The target was a PemK-like protein from Hyphomicrobiales. Its binding site combined a largely nonpolar strand surface, an adjoining helix and the C-terminal segment, which offered backbone for strand pairing. All structures and changes in binding described here were predicted, not measured.

Target sequence: MKIPLSAPVGSIVAYEYLWHSQSGTRDDGEKTRPAVIVLSAVRDGSKEIVYCLGISHSEPKSHQRALPLPTKLLRYLGLSEEPSWAYTDQLNVFIWPGPDLRPASWLSSRPHTDDSCLIGHLPSDWFESLKMHLGESRQLGKLAAIKRSE

Starting minibinder, 65 residues: QFLFMPKIKTEEDKEKYIKLALEYFEDYWKNGKGASKGEVVDLSSDDEEVMKLDDAIFIMIFYLN

A model of the two together, with the target as the first chain:
Amino acid sequence: MKIPLSAPVGSIVAYEYLWHSQSGTRDDGEKTRPAVIVLSAVRDGSKEIVYCLGISHSEPKSHQRALPLPTKLLRYLGLSEEPSWAYTDQLNVFIWPGPDLRPASWLSSRPHTDDSCLIGHLPSDWFESLKMHLGESRQLGKLAAIKRSE
Amino acid sequence: QFLFMPKIKTEEDKEKYIKLALEYFEDYWKNGKGASKGEVVDLSSDDEEVMKLDDAIFIMIFYLN
Repeated sequence: MKIPLSAPVGSIVAYEYLWHSQSGTRDDGEKTRPAVIVLSAVRDGSKEIVYCLGISHSEPKSHQRALPLPTKLLRYLGLSEEPSWAYTDQLNVFIWPGPDLRPASWLSSRPHTDDSCLIGHLPSDWFESLKMHLGESRQLGKLAAIKRSE
Repeated sequence: QFLFMPKIKTEEDKEKYIKLALEYFEDYWKNGKGASKGEVVDLSSDDEEVMKLDDAIFIMIFYLN
């Protein structure tokens, strides 16, 4: 599996995401899912630290916050077209490239996904909406970060 | 939106805040200042170090990229 040298902010990767609700009982994610890279931070000579959020078919409960993905976006990404939500009330934090990256072909039918973890790039307008939704989750006091293994 | 942005008014201020945010972010996650492996950090905490981390994350999300 080829992994990009730098984390592609605004893109979706196949990732073994660890949910906040499971972090007390699991050391790793339960399964591979689409994850959006929302931040990559690196200084000269330093390791690259990445923040990502997870996508799920589970409809958000009243205490959760998530942004639905349009069906056309799911189709474009080659993902399952079942209703899906990007959860903005939690993040996973890891050093790129982390041990939980997975082949994109496990989740996406797009061409050239069998050699990479990269599922695709998000349209800029939708990614900006996601960042706004994440900012709202922060302002509502509904945001946690989970540090993952190196 | 502007509601959760710091008072950044010029490109010089923007560059300053990005630099400070990156330095604090690295201190927290890389240099052992903050959370351990597997630890959950509630970014709404009123712990001063967590509040600084939260500010740094969002400055970088909105201005670094």

Residues belong to the binder unless assigned to the target.

## Round 1: D54->A

Much tighter binding was computed for D54->A, which became the working design. In helix 2, alanine gave up a salt bridge to target R138 but still packed against it. Loop residue S44 gained hydrogen bonds to the backbone of target R138 and K142, and L43 reached target A145, while L22 lost its contacts. The smaller side chain may have let this loop settle closer.

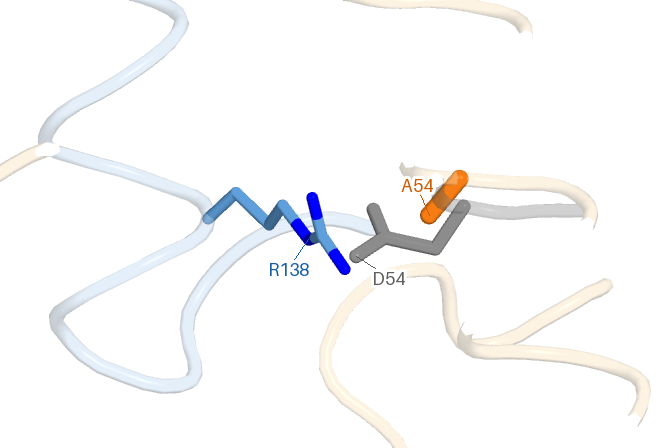
D54->A beside target R138, with the old side chain gray, the new one orange and target residues blue. Here and below, any dashes link polar atoms that lie close in one sampled model; the text follows the consensus of the predictions, so the two can differ.

## Round 2: L22->K + S36->K

With L22->K + S36->K, predicted affinity rose, and both swaps were kept. Position 22 in helix 1 had no lasting target contact before or after, and loop position 36 still only grazed target K147. The contacts did not explain the gain.

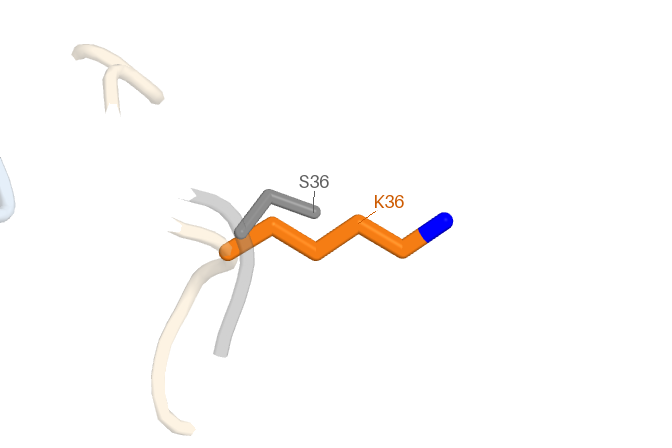
S36->K, with no target residue near enough to draw.

## Round 3: W29->L + M60->K

W29->L + M60->K diminished modelled binding and was dropped. In helix 1, W29 had lain against target I49, V93 and K147; leucine kept only the first and shifted toward target A41, V42 and R43. In helix 2, K60 retained methionine's contacts but brought a charge to nonpolar target L39 and A41. Either change could have been costly.

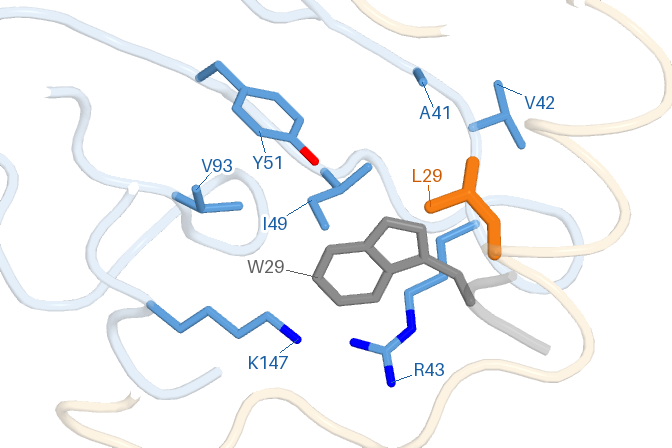
W29->L among target A41, V42, R43, I49, Y51, V93 and K147.

## Round 4: G38->Y + I57->L

The binder bearing G38->Y + I57->L was predicted to underperform the working design and was set aside. Strand residue 38 kept its backbone hydrogen bond to target K147 and added packing against target D27 and S149. Position 57 in helix 2 still met target Y51. These contacts offered no clear cause for the decline.

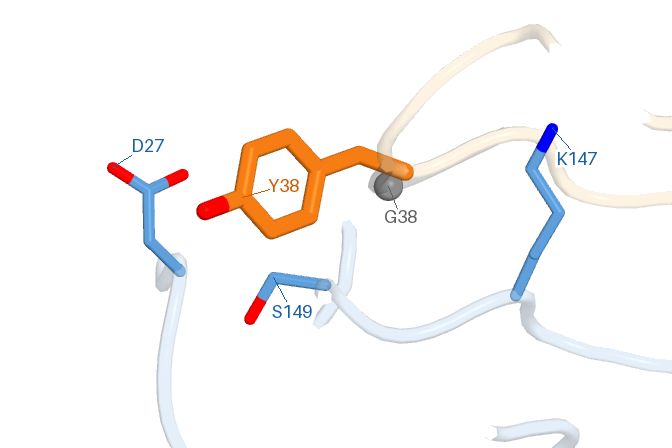
G38->Y with target D27, K147 and S149.

## Round 5: E26->R

The interface with E26->R was expected to be about as strong as before, so glutamate stayed. This helix 1 residue had touched target V42, close to the like charge of target D44. Arginine removed that pairing, hydrogen-bonded to the backbone of target V42 and lay against target R43, apparently an even trade.

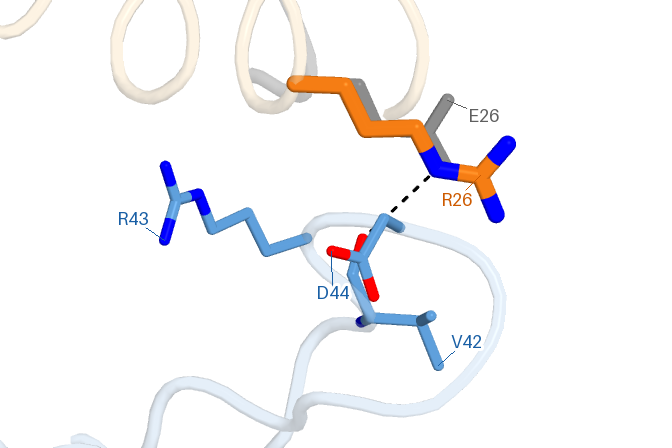
E26->R with target V42, R43 and D44.

## Round 6: S44->R

Much weaker binding was computed for S44->R, and it was discarded. The loop serine had hydrogen-bonded to the backbone of target R138, K142 and L143. Arginine kept only the packing against target G141, and neighbouring L43 also lost contacts. A small hydroxyl side chain probably fitted this turn where a long one could not.

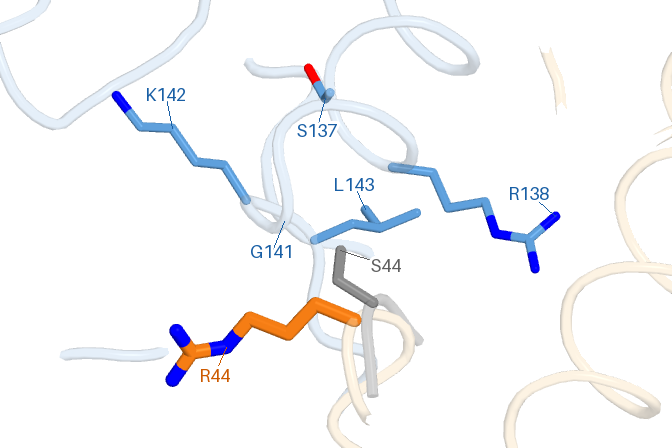
S44->R with target R138, G141, K142 and L143.

## Round 7: F58->W

For F58->W, predicted affinity moved downward, so phenylalanine remained. Both rings reached from helix 2 to target L134, G135, R138 and L143. With tryptophan, however, S44 exchanged hydrogen bonds to target R138 and L143 for one to target G141, suggesting that the larger ring disturbed the loop.

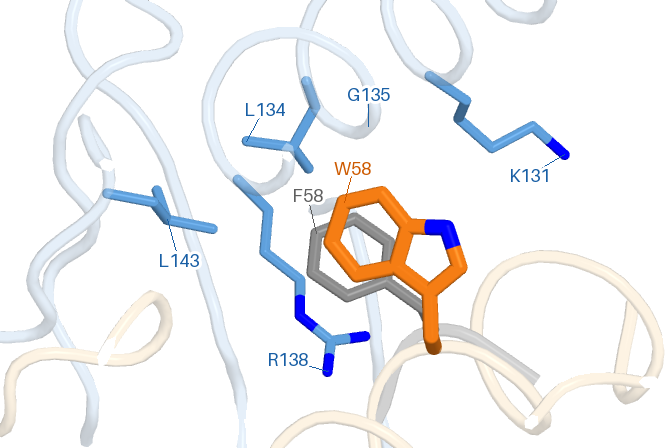
F58->W against target L134, G135, R138 and L143.

## Round 8: S44->D + F62->D

S44->D + F62->D sharply diminished modelled binding and was not kept. D44 lost serine's hydrogen bonds, plausibly because a carboxylate cannot donate to backbone carbonyls. In helix 2, D62 lost the ring's packing against target K131 and M132. The cost of each swap could not be separated.

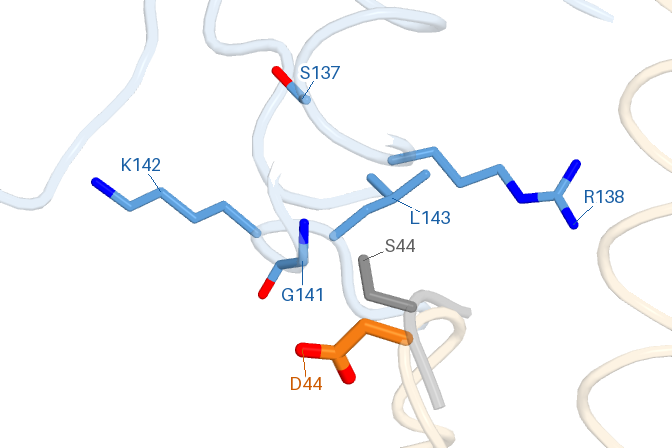
S44->D with target R138, G141, K142 and L143.

## Round 9: Q1->R

The binder bearing Q1->R was predicted to perform like the working design, which stayed unchanged. Glutamine had made no stable contact, whereas arginine reached target Q139. A contact from a presumably mobile chain end may have been worth little.

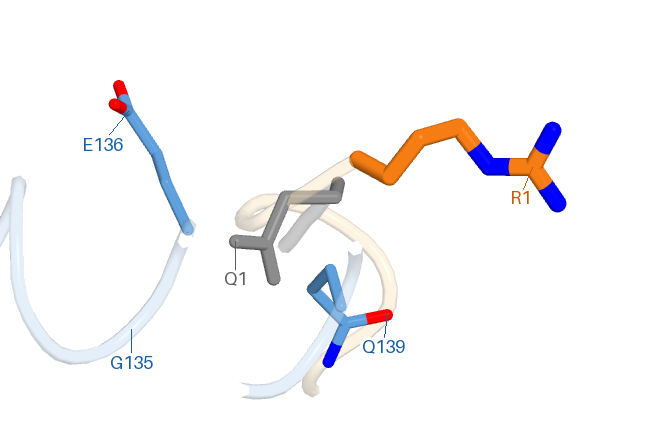
Q1->R near target G135, E136 and Q139.

## Round 10: D42->N

The interface with D42->N was expected to match the working design's in strength, and the swap was not adopted. Both versions of this strand residue only brushed target L143 and A144, so its charge seemed unimportant.

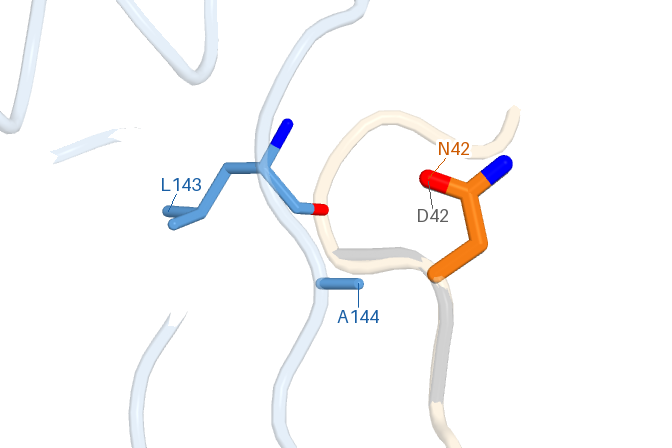
D42->N beside target L143 and A144.

## Round 11: K36->L

Essentially unaltered binding was computed for K36->L, and lysine stayed. Either loop residue merely skimmed target K147. That lysine gained contacts with K33 and E39 but lost packing with W29, changes that may have cancelled out.

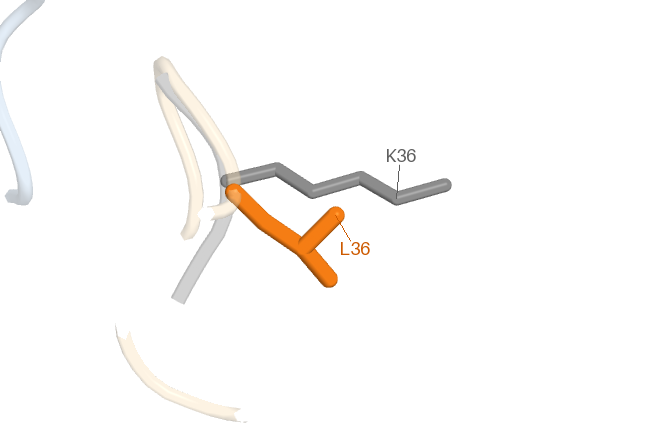
K36->L, with no target residue within drawing range.

## Round 12: L43->H

With L43->H, predicted affinity fell steeply, so leucine was retained. Histidine preserved this loop position's backbone hydrogen bonds and its packing against target L143 and A145. Adjacent S44, however, lost hydrogen bonds to target R138, K142 and L143, gaining one to target G141. The polar ring probably suited the nonpolar patch poorly and shifted the loop.

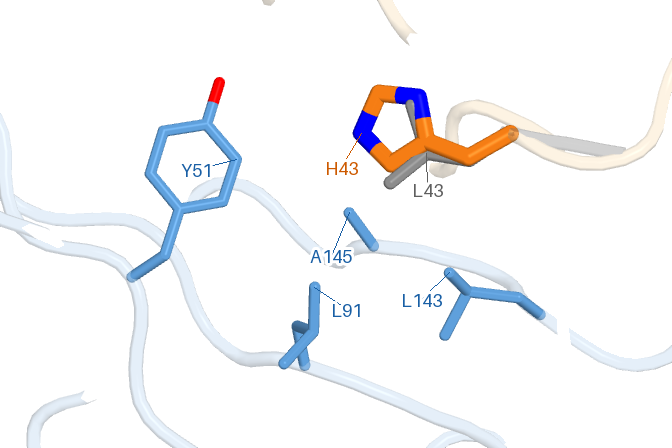
L43->H among target Y51, L91, L143 and A145.

## Round 13: F62->M

F62->M left modelled binding about the same and was not carried forward. Methionine kept contact with target K131 but not target M132, suggesting that another sizeable nonpolar side chain could serve at this end of helix 2.

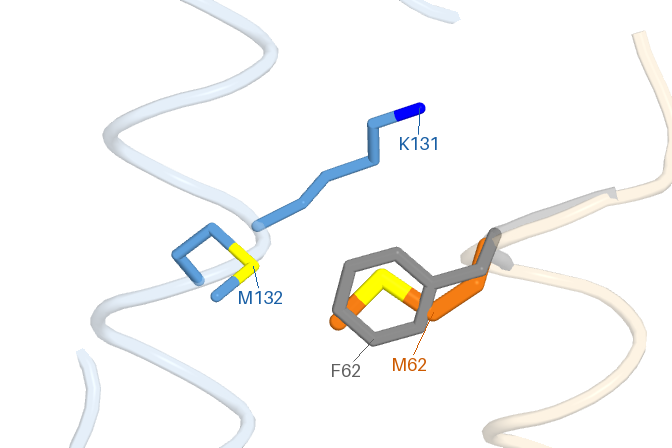
F62->M beside target K131 and M132.

## Round 14: K30->L

The binder bearing K30->L was predicted to outperform the working design and replaced it. Lysine had no persistent contact in that design, whereas leucine reached from helix 1 to target K47, I49 and I95, probably burying nonpolar surface. K22 also engaged target V42 and R43, although F25 and M60 lost some packing.

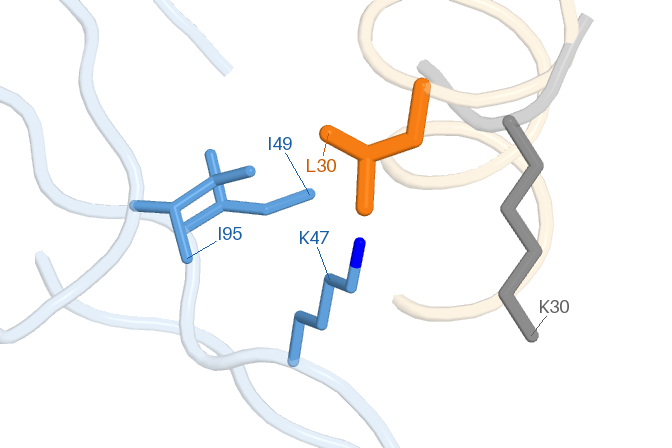
K30->L with target K47, I49 and I95, the old binder overlaid on the new pose.

## Round 15: M60->L

The interface with M60->L was expected to be weaker, so methionine stayed. Both side chains met target L39, leaving the loss unexplained by contacts. The flexible, unbranched methionine may simply have fitted better.

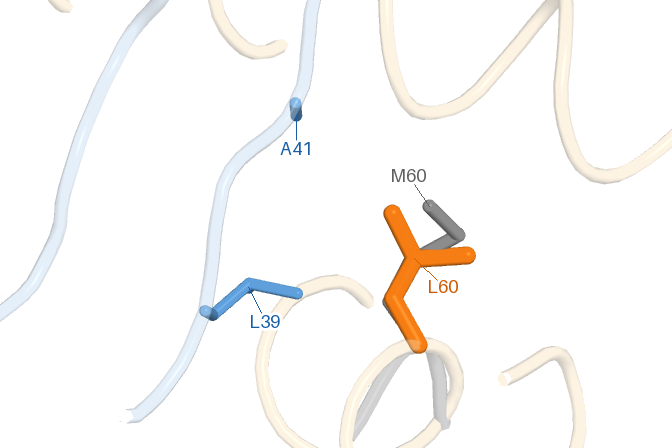
M60->L beside target L39 and A41.

## Round 16: Q1->S

Binding computed for Q1->S was about the same, and glutamine remained. It had only grazed target R138 and Q139, and serine grazed the latter, again suggesting a minor role for the N-terminus.

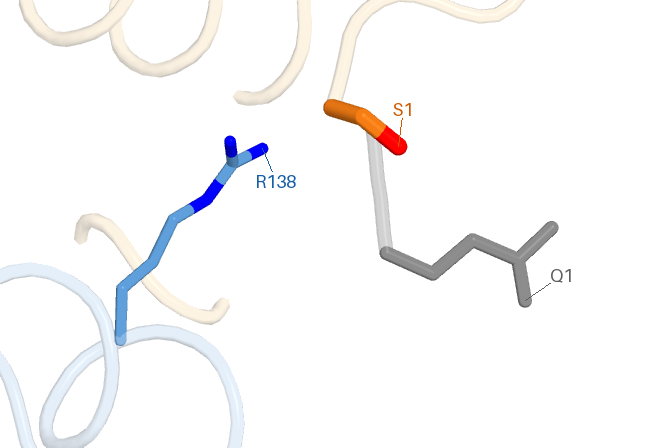
Q1->S near target R138, the old binder overlaid on the new pose.

## Round 17: E26->Y + I61->F

For E26->Y + I61->F, predicted affinity dropped sharply, and neither swap was kept. E26 by then formed a salt bridge with target R43 and a hydrogen bond with target S46. Tyrosine traded these for wider packing and a hydrogen bond to the backbone of target K47. In helix 2, F61 added target V38 and L134 to existing contacts with target L39 and K131. Lost charge pairing or crowding by either ring may have outweighed the added contact.

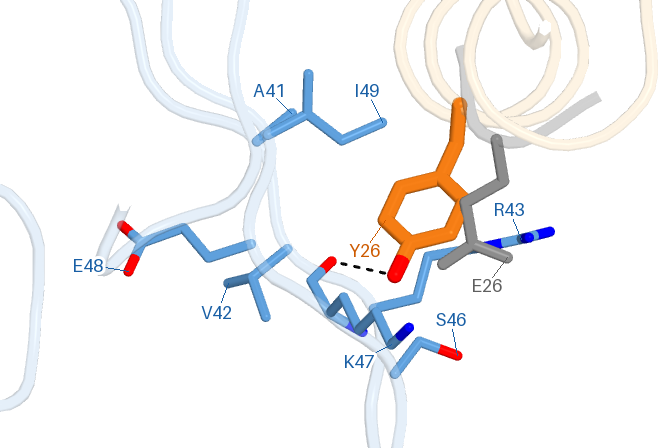
E26->Y with target V42, R43, S46, K47 and I49.

## The best design and what the target favors

The best design carried L22->K + K30->L + S36->K + D54->A. It had a confidently modelled interface and was predicted to bind far better than the start.

Final sequence: QFLFMPKIKTEEDKEKYIKLAKEYFEDYWLNGKGAKKGEVVDLSSDDEEVMKLADAIFIMIFYLN

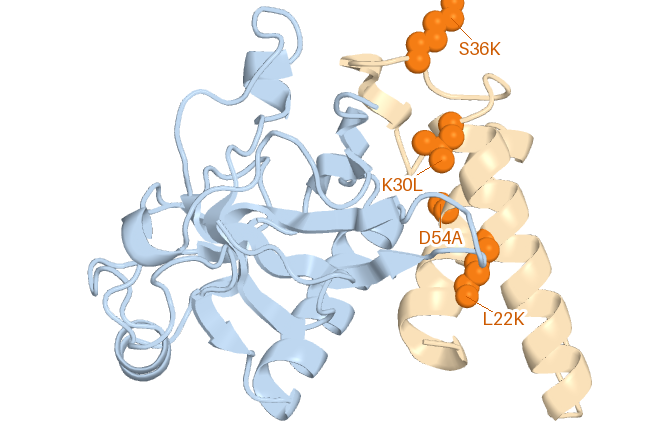
The final complex, with the target pale blue, the binder pale orange and side chains differing from the start as orange spheres.

The predictions favored a binder that paired the backbone of residues 38 to 41 with target A145 and K147, followed by a closely fitted loop. That loop did best with aliphatic L43 and the small hydrogen-bond donor S44. Beside target R138, alanine was preferred to aspartate at 54, while D55 supplied the salt bridge.

On helix 1, the favored arrangement placed aromatic W29 and nonpolar L30 around target I49, with E26 near target R43. On helix 2, it used phenylalanine at 58, methionine at 60, isoleucines at 57 and 61, and phenylalanine or methionine at 62. Positions 1, 36 and 42 tolerated the swaps tried.

The predictions argued against histidine at 43, arginine at 44, tryptophan at 58 and leucine at 60. Paired swaps also cast doubt on shrinking W29, placing charges at 60 or 62, and adding rings at 26, 38 or 61. Extra bulk and extra contacts did not by themselves improve predicted binding, and every variant that disrupted the working design's S44 hydrogen bonds fared worse.